The target was the small ribosomal subunit protein bS6 from Candidatus Levybacteria: MRKYQLTLVTKSSDSAKKKAIDSVKGMLKAAKIEKEEELGEKDLAYSIKRETKGFYTNYLFSADSLPAGFEKRLNADENVLRFLVIKL

The starting binder was a nanobody of 124 residues: QVQLQESGGGLVQAGDSLRLSCAASGRTSILNNMGWFRQAPGKEREFVAGISLKDGSTHYADFVKGRFTISRDNVKNTVYLQMNSLKPEDTAVYYCAAHKSLFRLLMPELYDYWGQGTQVTVSS

The site lay almost entirely on the target's β-strands, where nonpolar side chains such as L39, L60, L84 and I86 mingled with polar and charged ones such as Q5, K35, E37 and R82. The nanobody met this surface with its third complementarity-determining loop, CDR3. Residues are numbered sequentially along each chain, not by an antibody convention. Every structure and outcome described here was computed, and none came from an assay. Each design was made from, and compared with, the best one so far, called the working design.

The first design carried L102→S, at a CDR3 position where the leucine only grazed target K35. Its predicted affinity exceeded that of the starting nanobody. The serine formed a hydrogen bond to K35, which suggested that a small hydroxyl group made better use of the nearby amine than a hydrocarbon could. S102 was carried forward.

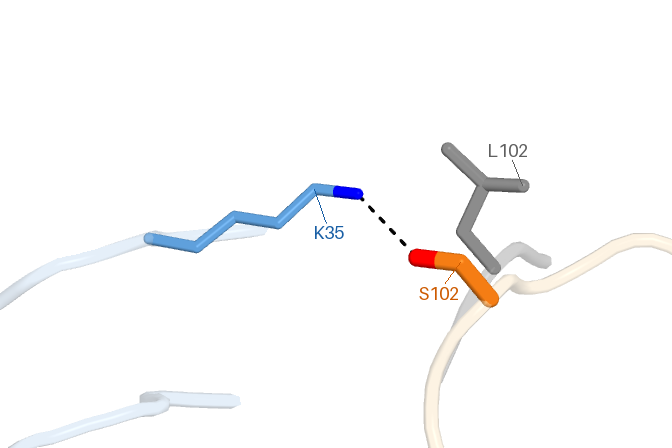
L102→S beside target K35, with the old side chain in gray, the new one in orange and the target residue in blue. The close-ups each come from a single predicted structure, whose polar contacts are dashed; the discussion ignores those that don't recur across predictions.

F103→N replaced a CDR3 ring that rested against target Q5, K35, E37, N58, Y59 and L60. The swap was predicted to leave the nanobody a far weaker binder, and it was dropped. The complex could no longer be modelled with confidence. A short polar amide probably could not replace the broad surface that the ring laid across the strands.

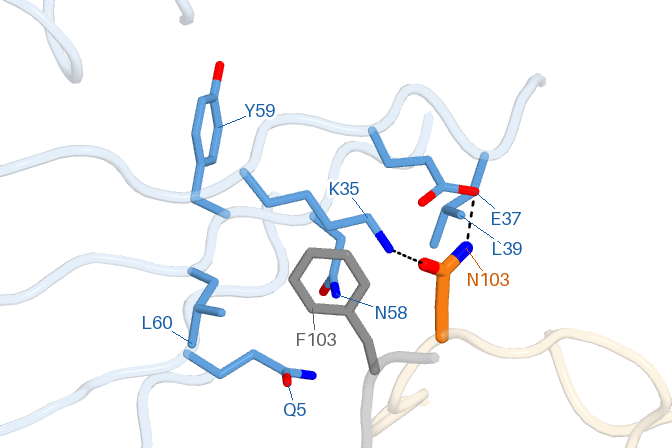
F103→N with target Q5, K35, E37, N58, Y59 and L60.

K54→R + M107→E paired a CDR2 position that had no stable hold on the target with a CDR3 methionine lying against target T7, V9, Y56 and R82. Set against the working design, its computed affinity came out behind, and neither mutation was kept. R54 remained unengaged, while E107 formed a salt bridge with R82 but gave up the methionine's packing. The ion pair may have been poor compensation for that loss, although the two mutations were not tested separately.

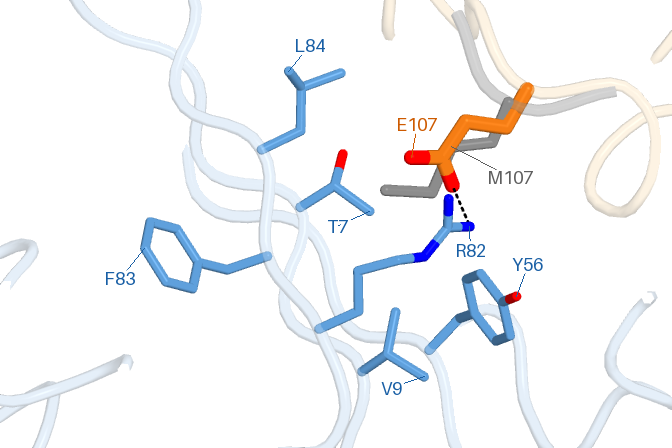
M107→E with target T7, V9, Y56, R82, F83 and L84.

R104→N altered a CDR3 residue that made a backbone hydrogen bond to target Q5 and leaned on target L88. Predicted binding worsened, so the arginine stayed. The asparagine preserved the backbone bond but lost L88, and elsewhere the binder's framework residue E44 came against target Y46. The shorter side chain probably lacked the reach and nonpolar surface that arginine's long stem offered the leucine.

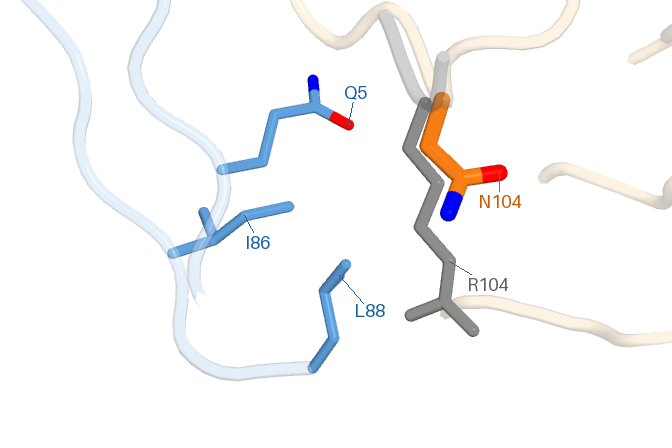
R104→N with target Q5, I86 and L88.

L105→W enlarged a CDR3 residue that only brushed target L39 and N58. In the model, it seemed to leave affinity lower, and the leucine was retained. The tryptophan did settle against L39, so the contacts alone did not explain the decline. Its bulk may have been awkward for the loop itself.

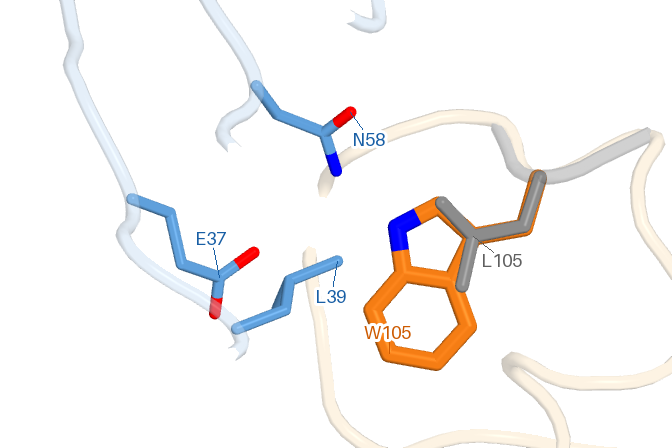
L105→W with target E37, L39 and N58.

E109→R reversed the charge of a CDR3 glutamate that lay against target Y56, hydrogen-bonded to it and formed a salt bridge with target R82. The computed verdict was greatly reduced binding, and the mutation was discarded. No reliable binding arrangement emerged. The likely cause was that an attraction to R82 had become a repulsion, with the hydrogen-bond acceptor for Y56 removed as well.

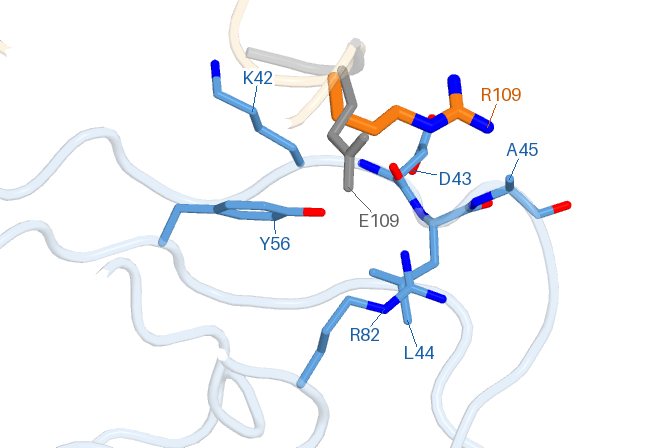
E109→R with target K42, D43, L44, A45, Y56 and R82.

F103→W + M107→W enlarged both the ring that spanned the patch around target Q5 and N58 and the methionine that met target T7, V9, Y56 and R82. The predicted affinity conferred by the pair exceeded that of the working design, and both were carried forward. W103 kept the phenylalanine's partners and added a hydrogen bond to target E37, while binder S101 lost its own bond to that residue. W107 kept the methionine's partners and extended to target F83 and L84. Either change could have supplied the gain, and this design alone could not distinguish them.

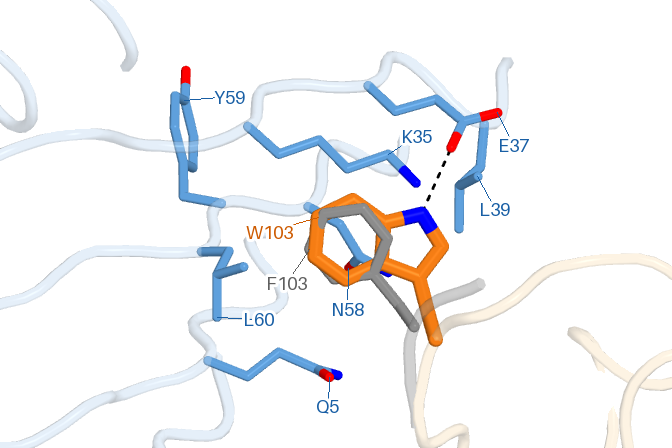
F103→W with target Q5, K35, E37, N58, Y59 and L60.

L105→K + W107→D put charges in place of the leucine near target L39 and N58 and the tryptophan covering target T7, V9, Y56, R82, F83 and L84. Swapping them in was expected to make a much weaker binder, and the working design stood. The nanobody's position on the target became uncertain. Trading a broad ring for a small carboxylate on a partly nonpolar patch was a plausible cause, but the lysine may also have contributed.

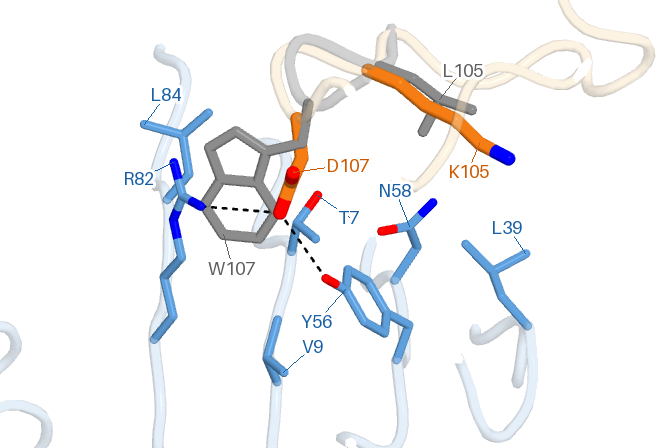
L105→K + W107→D with target T7, V9, L39, Y56, N58, R82 and L84.

W103→F restored the original ring in place of the tryptophan that hydrogen-bonded to target E37 and covered the surrounding strands. The variant's modelled affinity came out ahead, and it became the working design. F103 touched the same target residues, and binder S101 regained its bond to E37. Phenylalanine apparently filled the site without displacing that neighbouring interaction. Because this design differed from the L102→S design only by W107, the earlier gain could now be assigned to M107→W, probably through its wider packing.

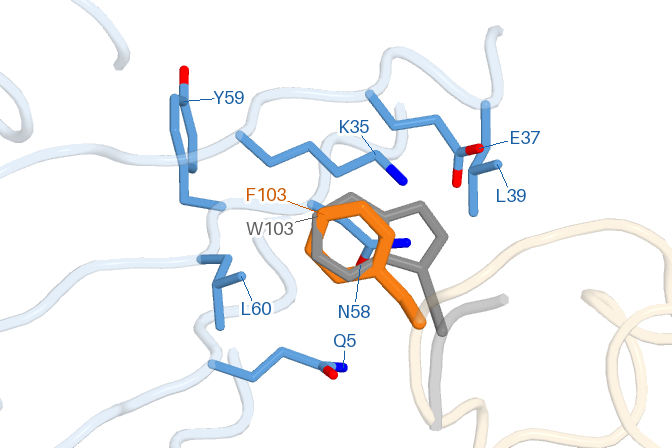
W103→F with target Q5, K35, E37, N58, Y59 and L60.

L105→D introduced an acid where the leucine made glancing contact with target L39 and N58. Predicted binding worsened sharply, and L105 was kept. The aspartate only skimmed target Q5, T7 and N58, and binder L110 lost its contact with L39. Together with the tryptophan result, this suggested that a medium-sized nonpolar residue at 105 helped to seat the loop, despite touching the target so lightly.

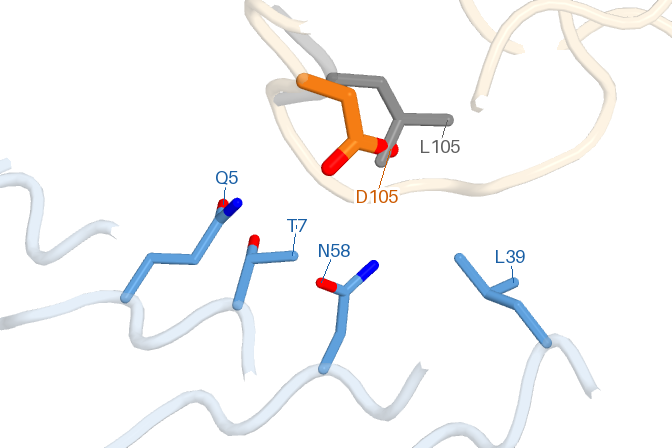
L105→D with target Q5, T7, L39 and N58.

R104→F placed an aromatic ring where the arginine lay against target L88 and made its backbone bond to target Q5. The calculation indicated higher affinity, and F104 joined the working design. Both contacts persisted, and binder H59, in CDR2, now rested on target I86. A nonpolar ring probably suited the neighbourhood of I86 and L88 better than either a flexible cation or a short amide.

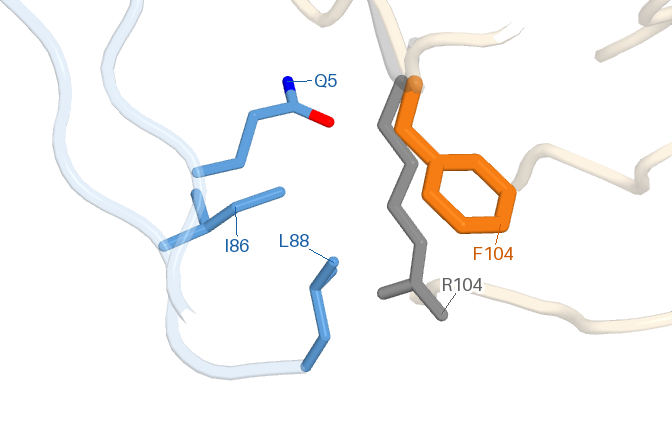
R104→F with target Q5, I86 and L88.

F103→Y added a hydroxyl to the ring lying on target Q5, K35, E37, N58, Y59 and L60. The predicted verdict was a large reduction in binding, so the phenylalanine remained. The tyrosine touched the same residues, leaving the loss unexplained by contacts. One possibility was that the hydroxyl became crowded or buried without a hydrogen-bonding partner.

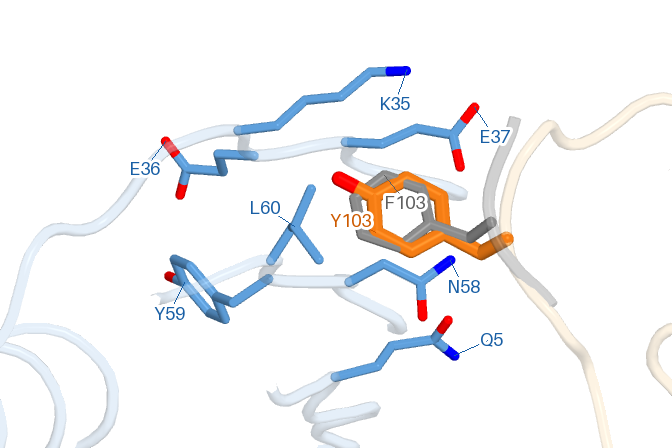
F103→Y with target Q5, K35, E36, E37, N58, Y59 and L60.

F104→L substituted a branched aliphatic side chain for the ring that touched target L88, at the position bonded to target Q5. Its computed affinity trailed far behind that of the working design, and it was set aside. The backbone bond survived, but the leucine lay on target I86 instead of L88. Binder H59 lost its contact with I86, while binder F103 gained one with target E36. Hydrophobicity alone therefore seemed insufficient, and the ring's reach and flat shape probably mattered.

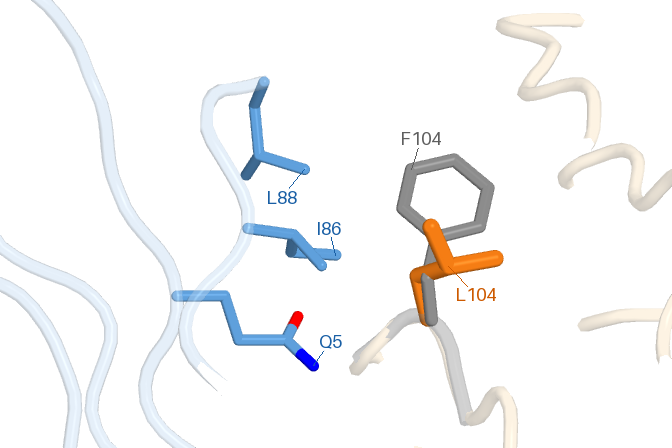
F104→L with target Q5, I86 and L88.

F104→P + W107→M changed both the residue engaging target Q5 and L88 and the tryptophan spread over the patch around target V9, Y56 and L84. The swaps were predicted to yield a far weaker binder, and neither was adopted. No dependable model of the complex resulted. Proline lacks an amide hydrogen and restricts the main chain, so it may have broken the bond to Q5. Methionine had already appeared less favorable than tryptophan at 107, however, and the loss could not be apportioned.

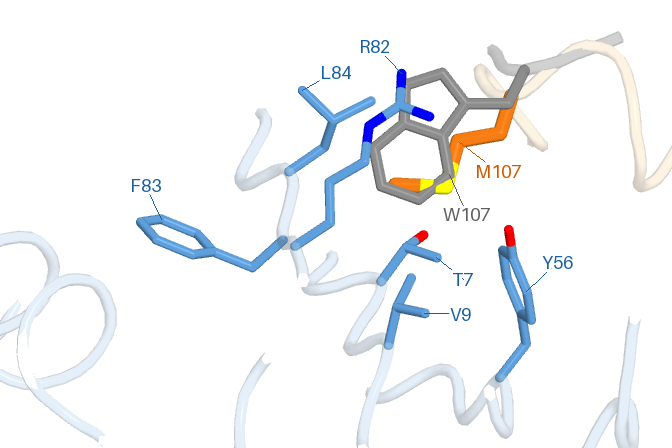
W107→M with target T7, V9, Y56, R82, F83 and L84.

F103→V put a small branched residue in place of the ring that spanned target Q5, K35, E37, N58, Y59 and L60. Against the working design, its predicted affinity came out far behind, and F103 was retained. The valine reached only Q5 and N58. With asparagine, tyrosine and tryptophan also less favorable, the position appeared to need both the size and the plain hydrocarbon character of a phenyl ring.

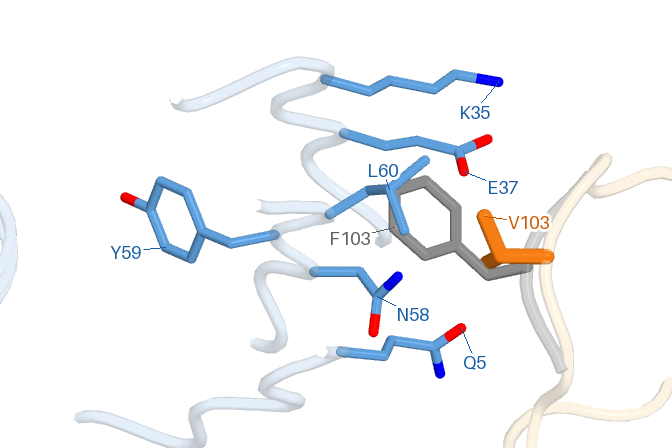
F103→V with target Q5, K35, E37, N58, Y59 and L60.

S101→N lengthened the CDR3 side chain that hydrogen-bonded to target E37. Modelled binding worsened, and the serine stayed. The asparagine kept the bond and added contact with target L39, so its contacts did not account for the result. The larger group may have fitted less comfortably beside the rest of the loop.

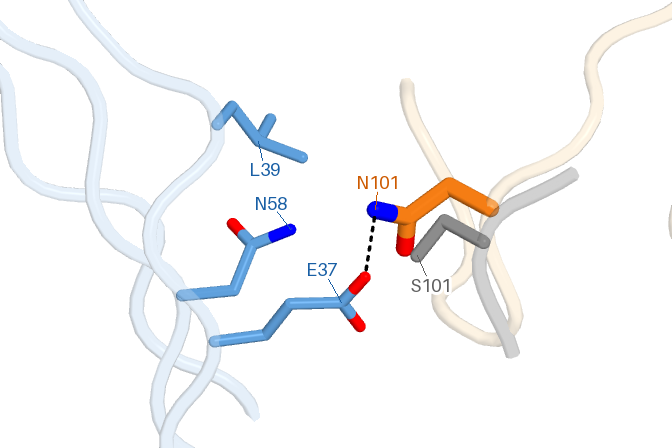
S101→N with target E37, L39 and N58.

The best design overall carried L102→S + R104→F + M107→W. It was predicted to bind far better than the starting nanobody, through a confidently modelled interface.

Its sequence was: QVQLQESGGGLVQAGDSLRLSCAASGRTSILNNMGWFRQAPGKEREFVAGISLKDGSTHYADFVKGRFTISRDNVKNTVYLQMNSLKPEDTAVYYCAAHKSSFFLLWPELYDYWGQGTQVTVSS

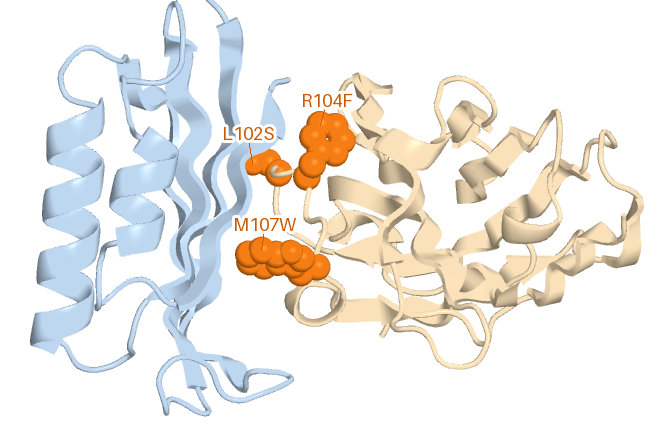
The final complex, with the target in pale blue, the binder in pale orange and the side chains that differ from the start as orange spheres.

Taken together, the predictions favored a CDR3 that presented three aromatic side chains, each matched to its own patch of the target. Position 103 called for phenylalanine over Q5, K35, E37 and N58 to L60. Position 104 did best with phenylalanine against L88 and a backbone able to bond to Q5, and position 107 with tryptophan across T7, V9, Y56 and R82 to L84. Around these rings, the favored binder placed serines at 101 and 102 to hydrogen-bond to target E37 and K35, and glutamate at 109 to engage target Y56 and R82. It kept leucine at 105, while its unvaried L106, L110 and H59 completed the packing.

The predictions disfavored a smaller, larger or hydroxylated residue at 103, asparagine or leucine at 104, a bulky or acidic residue at 105, a positive charge at 109 and the longer amide at 101. Acids at 107 and proline at 104 also appeared only in designs predicted to bind more weakly, although each was tried alongside another mutation.